Interviewer: The target is a cupin domain-containing protein from Rhodobacterales, possibly just one domain of it: MPNRARFDPQAFTISHADSSSFIDEGLRAFFEYRQLGVADATSGKFGAHVIRAVPGEESPGEWHSHTLDFQMVYVTKGWVVFEYEEHGEHVLRIGSCVLQPPGIRHREVRHSEDMELIEITSPAEFPTHSRDAPV

The starting design is a 72-residue minibinder: QSRDYSSVPIHGLDRATAERFGELAALRENPDGTFTAELKSRDPADVERAQAILRSLTNEQRDRVYILGEGH

The predicted pose of the binder on its target:
Amino acid sequence: MPNRARFDPQAFTISHADSSSFIDEGLRAFFEYRQLGVADATSGKFGAHVIRAVPGEESPGEWHSHTLDFQMVYVTKGWVVFEYEEHGEHVLRIGSCVLQPPGIRHREVRHSEDMELIEITSPAEFPTHSRDAPV
Amino acid sequence: QSRDYSSVPIHGLDRATAERFGELAALRENPDGTFTAELKSRDPADVERAQAILRSLTNEQRDRVYILGEGH
């Protein structure tokens, strides 16, 4: 037996876009989410999902922060504008990637109607706090 | 237009804040002594009452309040 005990266990999993779906129930949101199976496969250590815009809905633009260890966003379709404390506004487009450090205050300013992005986090489920705009 | 935080459990409440929800929410005490509130109704009047409670919080209280969610 290889020395697998030296690594935290994870299940093997594959997610195909044509056999999974976006979820919009329970959240009246400008976004829908498609889970990629990572949270379950890692017992919540990591999360990964695709976010897409709901056409005609607009982000409220509220400042917030997350309590987590890792958060990355990679844009796969359209564009999104994020604003960060101390770093200003940034347009992310297809192929753009941002690492959002733990606790950084940020908000979404606006997005294209066809926006899609993948978000990867650790842990999979994490607190989100509403924040005042930075001074 | 705002995200509807009242449609998901609201965590990190102190006892005094949790009790202000009264019958608006199902309340549970967490092991760390904080409370979680889950609104029983999506009636606009009930939602507005819950949001008014959240808007009245001090900065110290607000810093502790959170939702569990996926968001960028």

Where does it sit?

Designer: Every structure and binding outcome here is computed, not measured. The binder's tail reaches into a pocket lined by target Ile51, His64, Phe82 and His106, while the preceding strand lies along target residues 125 to 129.

Interviewer: Is binding predicted to improve with valine in place of binder Asp63 and glutamine in place of Leu68?

Designer: No, it looks worse. Asp63 forms a salt bridge with target Arg131, and Leu68 rests against target Glu125, Phe126 and Pro127. Polar glutamine may suit that largely nonpolar patch poorly, but the variant has no reliable placement, and neither mutation can be singled out.

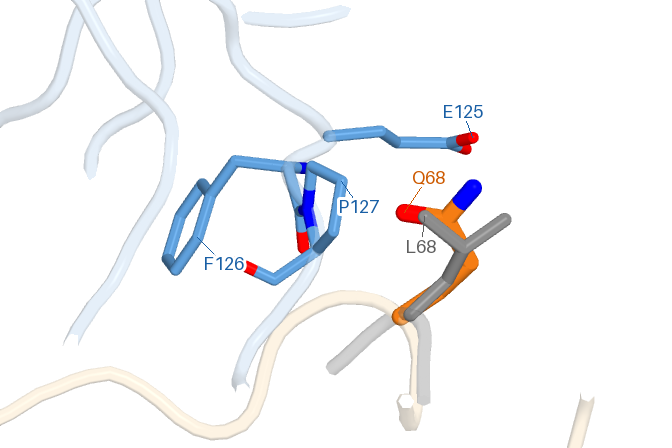
Glutamine replaces binder Leu68 near target Glu125, Phe126 and Pro127, with the old side chain gray, the new one orange and target residues blue. The close-ups each come from a single predicted structure, whose polar contacts are dashed; a bond that most other predictions lack is treated as absent in the text.

Interviewer: Does lysine in place of binder Gln1 help or hurt predicted binding?

Designer: Neither. Glutamine only grazes target Glu58 and Pro60, and lysine only grazes Pro60 and Glu62, so the added charge finds no firm partner. The starting design remains the current lead.

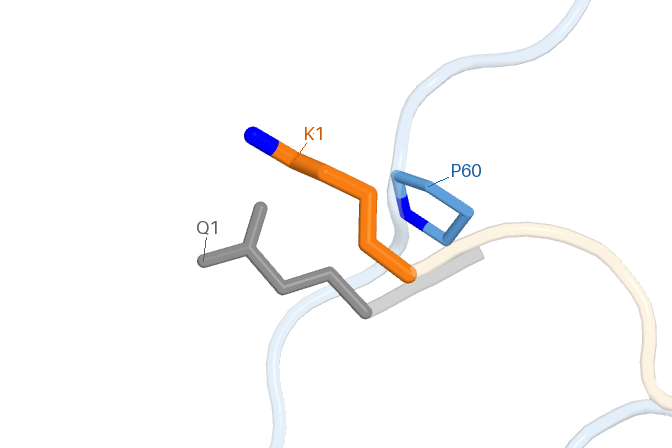
Lysine replaces binder Gln1 near target Pro60.

Interviewer: Is a variant with histidines in place of binder Gly69 and Glu70 predicted to bind more strongly?

Designer: No, it appears to bind more weakly. Gly69 makes little contact, but Glu70 lies against target Tyr33 and His49 and hydrogen-bonds to Gln35. The rings may crowd the tail's route into the pocket, though their position is too uncertain to tell.

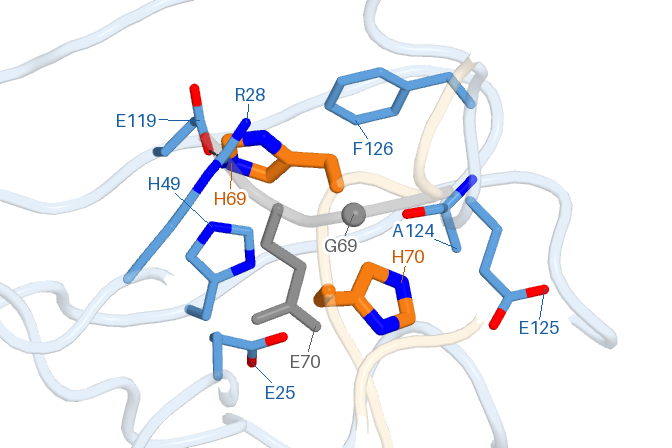
Histidines replace binder Gly69 and Glu70 near target Arg28, His49 and Phe126.

Interviewer: With valine in place of binder His72, is the modelled binding stronger or weaker?

Designer: Stronger, and this becomes the current lead. Histidine touches target Phe31, Ile51 and Phe82 and hydrogen-bonds to Glu108. Valine gives up that bond but keeps the packing and extends it to target Val73 and Leu117. Its backbone still bonds to target His64 and His106, and now to Glu119. A compact, branched hydrocarbon seems to suit this greasy lining better than a polar ring.

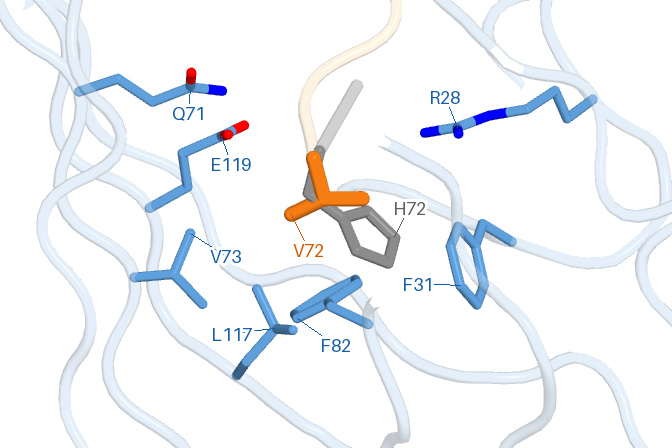
Valine replaces binder His72 among target Phe31, Val73, Phe82, Leu117 and Glu119.

Interviewer: Should binding improve with glutamate in place of binder Arg3 and alanine in place of Gly69?

Designer: No, the prediction is worse. Arg3 pairs with target Glu62, whereas glutamate puts a like charge beside it, despite gaining a salt bridge with target Arg28. Alanine loses the backbone hydrogen bonds that Gly69 makes to target Phe126 and Thr128 in the current lead. Either mutation could be responsible.

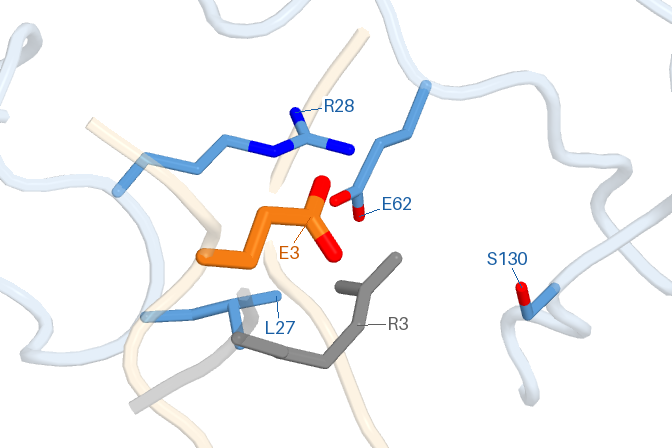
Glutamate replaces binder Arg3 near target Leu27, Arg28, Glu62 and Ser130.

Interviewer: Does arginine in place of binder Asp63 hurt or help?

Designer: Neither, by the prediction, so it is not kept. Asp63 has a salt bridge with target Arg131 and backbone bonds to His129 and Arg131, while arginine merely brushes both. New contacts elsewhere, including binder Arg42 pairing with target Asp24, may offset the loss.

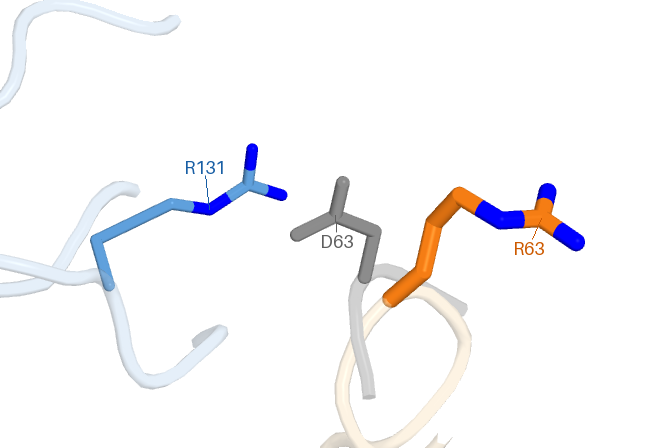
Arginine replaces binder Asp63 near target Arg131.

Interviewer: Is leucine in place of binder Ile67 expected to strengthen binding?

Designer: No, it appears to weaken it. Ile67 pairs backbone to backbone with target Thr128, and the leucine variant cannot be placed with confidence. Isoleucine branches close to the backbone and favors an extended strand, so it may hold that pairing in shape better.

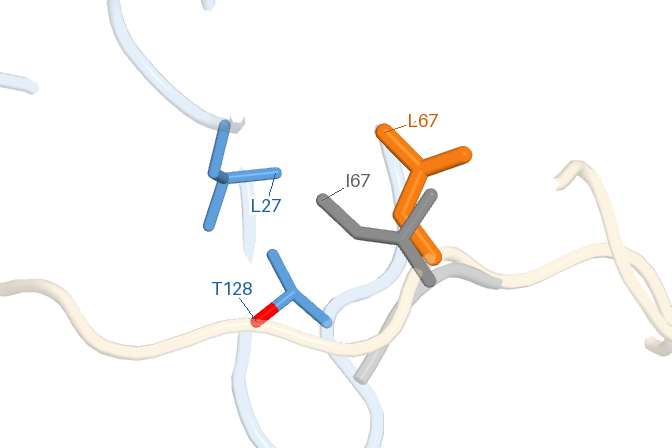
Leucine replaces binder Ile67 near target Leu27 and Thr128.

Interviewer: Take aspartate in place of binder Ser2 and glutamate in place of Tyr66. Stronger or weaker than the current lead?

Designer: Weaker, as modelled. Ser2 hardly reaches target Glu62, but the Tyr66 ring lies against target Pro127 and His129. Losing that broad surface is a plausible cost, although the mutations come together and yield no dependable structure.

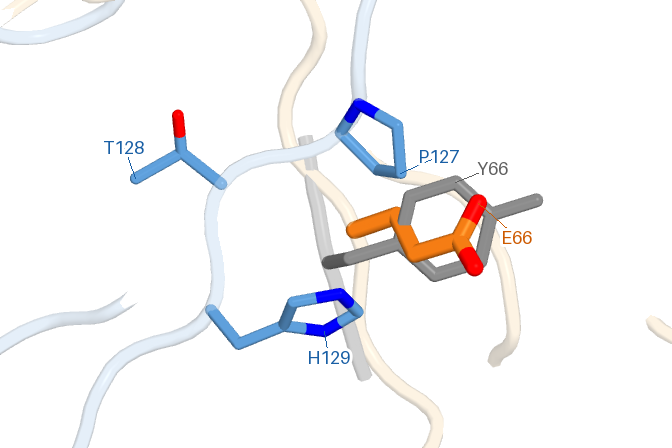
Glutamate replaces binder Tyr66 near target Pro127, Thr128 and His129.

Interviewer: Is predicted binding better with arginine in place of binder Glu70 and serine in place of Gly71?

Designer: No, worse. In the current lead, target Arg28 forms a salt bridge with Glu70 and a hydrogen bond with the Gly71 backbone. Arginine could repel it, and serine could restrict the tail's bending, but the variant's contacts are unresolved.

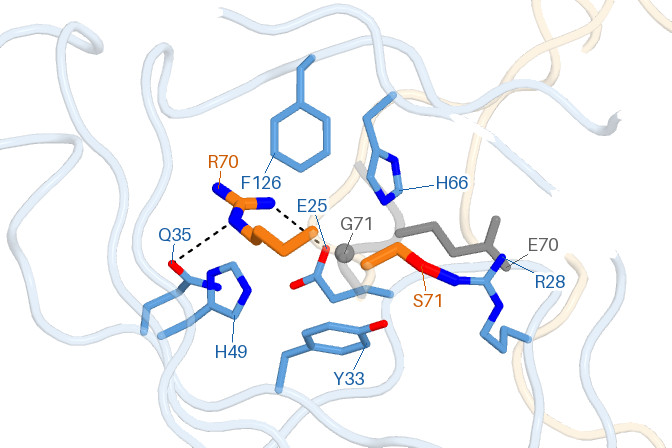
Arginine and serine replace binder Glu70 and Gly71 near target Arg28, Tyr33 and His49.

Interviewer: Do asparagine in place of binder Asp4 and phenylalanine in place of Ser7 help or hurt?

Designer: They help predicted binding greatly, and both join Val72 in the current lead. Their own contacts don't explain it: position 4 stays at the fringe, and Phe7 has no steady partner where serine touched target Gly26. Elsewhere, binder Val8 and Val47 settle against target Leu27, and binder Arg42 pairs with target Asp24, so that target loop may be better seated.

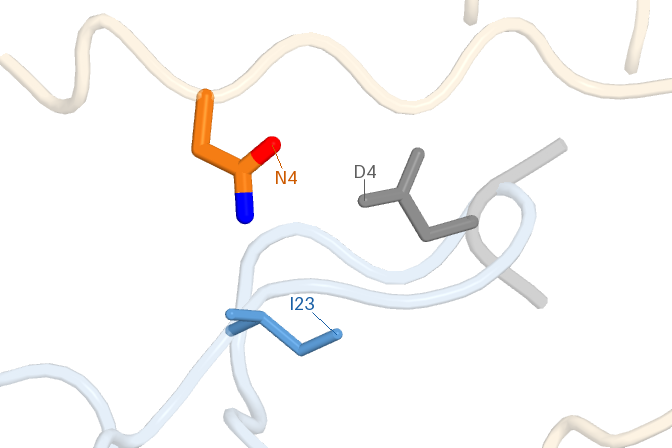
Asparagine replaces binder Asp4 near target Ile23, with the old binder laid onto the new pose.

Interviewer: Is the variant with isoleucine in place of binder Gly69 predicted to bind more strongly?

Designer: No, far more weakly. It keeps the backbone pairing with target Phe126 and adds contact with Glu125, but loses the bond to Thr128. Neighboring binder Glu70 also loses its backbone bond to target Glu25. The tail probably needs glycine's small size or flexibility here.

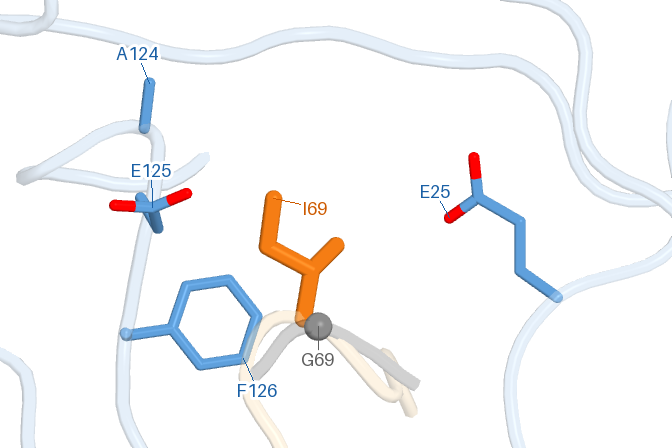
Isoleucine replaces binder Gly69 near target Glu25, Glu125 and Phe126.

Interviewer: What about leucine in place of binder Val8 with glutamate in place of Asp63, stronger or weaker?

Designer: Much weaker, in the prediction. Glutamate preserves the salt bridge with target Arg131, but position 8 slides from target Gly26 and Leu27 to Glu25 and Gly26. Binder Arg62 also loses hydrogen bonds to target His129 and Ser130. This pair alone cannot show which mutation is responsible.

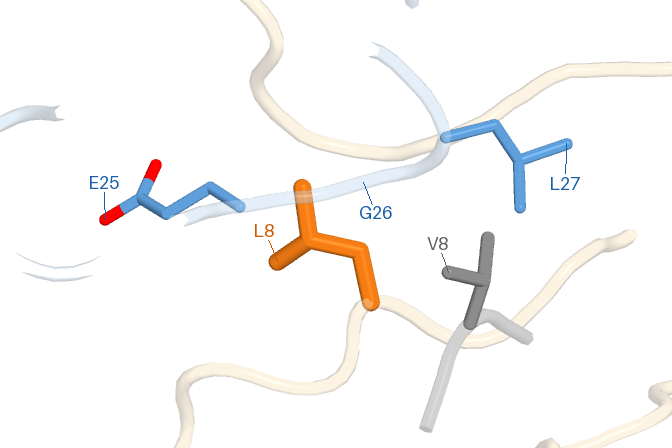
Leucine replaces binder Val8 near target Glu25, Gly26 and Leu27.

Interviewer: Does computed binding improve with methionine in place of binder Val47 and arginine in place of Glu70?

Designer: No, it is far worse, and the binder shifts. Methionine loses valine's contact with target Leu27. Glu70 hydrogen-bonds to target Glu25, Leu27 and Arg28, whereas arginine lies against target Tyr33 and His49. Both positions let go of the same loop, which likely contributes.

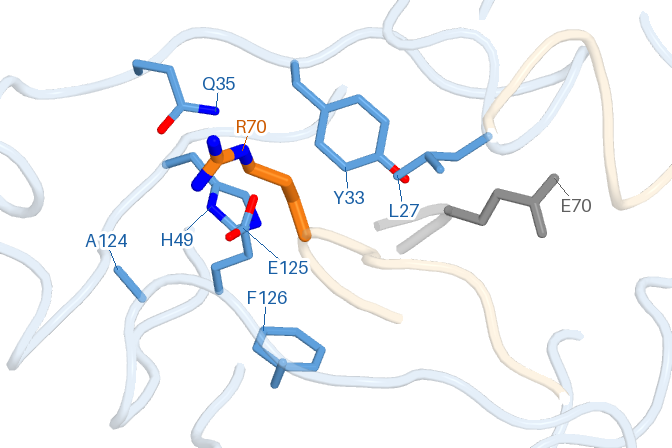
Arginine replaces binder Glu70 near target Leu27, Tyr33 and His49, with the old binder laid onto the new pose.

Interviewer: Do leucine in place of binder Asn4 and isoleucine in place of Val8 hurt or help?

Designer: They hurt predicted binding. Position 4 still only skims target Ile23, and isoleucine touches target Gly26 and Leu27 as valine does. The contacts offer no clear explanation.

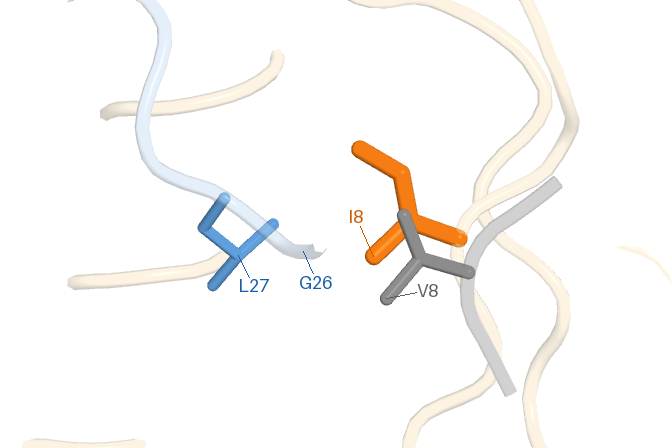
Isoleucine replaces binder Val8 near target Gly26 and Leu27.

Interviewer: Is stronger binding expected with histidine in place of binder Arg62 and valine in place of Gly69?

Designer: No, it appears far weaker, with no trustworthy arrangement. Arg62 lies along target Ser130 and Arg131 and forms a salt bridge with Asp132, which a shorter, mostly neutral histidine is unlikely to reproduce. Valine also adds bulk where the Gly69 backbone bonds to target Phe126 and Thr128, and isoleucine alone is costly there.

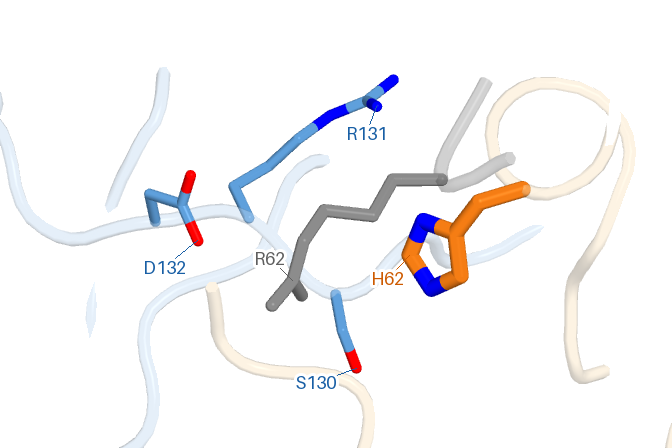
Histidine replaces binder Arg62 near target Ser130, Arg131 and Asp132.

Interviewer: And leucine in place of binder Val8 by itself, stronger or weaker than the current lead?

Designer: Far weaker, as computed. Again the side chain leaves target Leu27 for Glu25, and binder Gly71 loses its backbone bond to target Tyr33. So leucine can cause a large drop without glutamate at 63. Valine's smaller size may be what fits this loop.

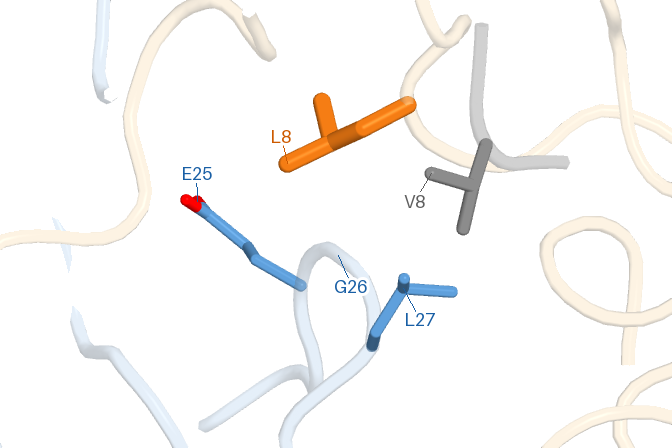
Leucine replaces binder Val8 beside target Glu25, Gly26 and Leu27.

Interviewer: Is binding modelled as better with isoleucine in place of binder Val65 and tryptophan in place of Tyr66?

Designer: No, far worse. The Val65 backbone bonds to target His129, and Tyr66 covers target Pro127 and His129. Larger side chains may disturb that fit, but no credible pose emerges to show how.

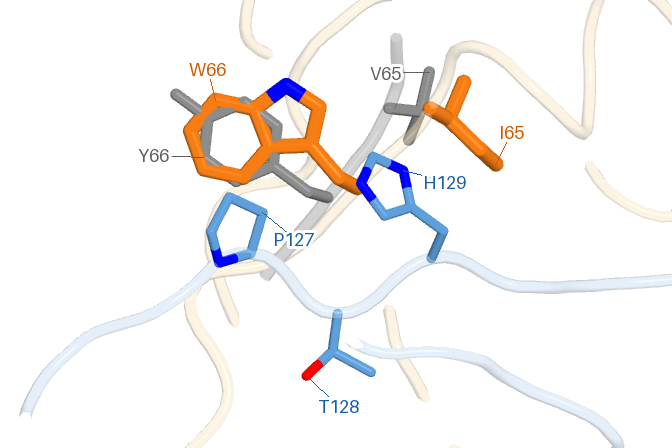
Isoleucine and tryptophan replace binder Val65 and Tyr66 near target Pro127, Thr128 and His129.

Interviewer: Do proline in place of binder Asn59 and lysine in place of Arg62 help or hurt?

Designer: They help predicted binding, and both are kept. Position 59 only grazes target Asp132 either way. Lysine retains the salt bridge with Asp132, the backbone bond to target His129 and the packing along Ser130 and Arg131, though it drops arginine's hydrogen bonds to Ser130. Binder Asp63 gains a backbone bond to target His129. Proline might steady its helix, or lysine might fit more easily, but their effects are not separated.

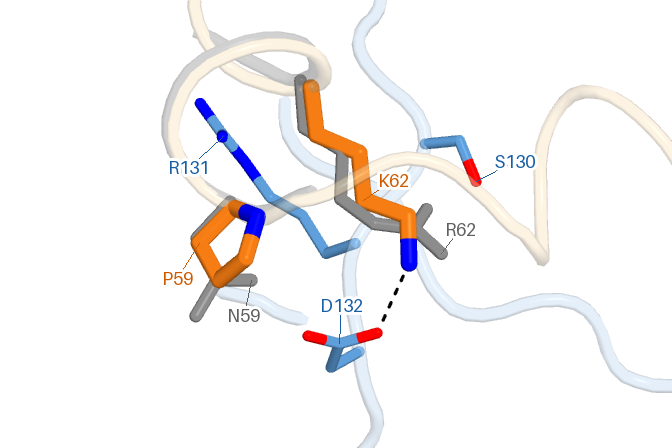
Proline and lysine replace binder Asn59 and Arg62 near target Ser130, Arg131 and Asp132.

Interviewer: Which design ranks highest overall?

Designer: The one carrying Asn4, Phe7, Pro59, Lys62 and Val72. It has a confidently modelled interface and is predicted to bind far better than the start: QSRNYSFVPIHGLDRATAERFGELAALRENPDGTFTAELKSRDPADVERAQAILRSLTPEQKDRVYILGEGV

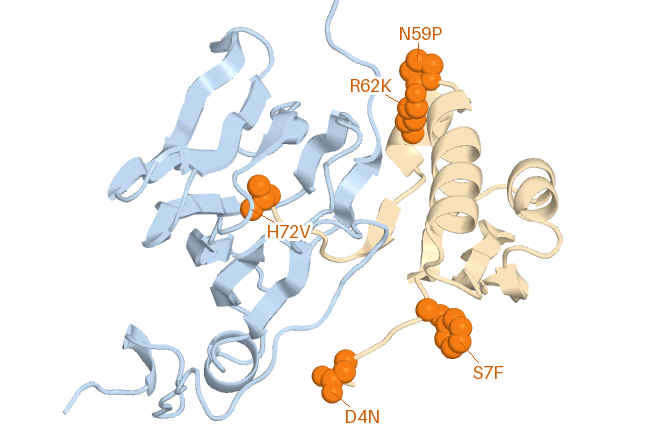
The final complex shows the target in pale blue and the binder in pale orange, with side chains that differ from the start as orange spheres.

Interviewer: What does this target want from a binder?

Designer: The predictions favor a compact hydrophobic residue at binder position 72, reaching the pocket on a tail with glycine at 69. They favor a strand in which binder Ile67 pairs with target Thr128, flanked by Tyr66 and Leu68 against target Pro127. Around target Leu27, they favor small nonpolar side chains, binder Val8 and Val47, with acidic Glu70 beside target Arg28. A positive charge at binder position 62 complements target Asp132, while the salt bridge from binder Asp63 seems dispensable.

They argue against leucine at binder position 8 or 67 and bulk at 69. With less certainty, because those mutations come in pairs, they also disfavor replacing Tyr66, making Leu68 polar or reversing the charge of Glu70.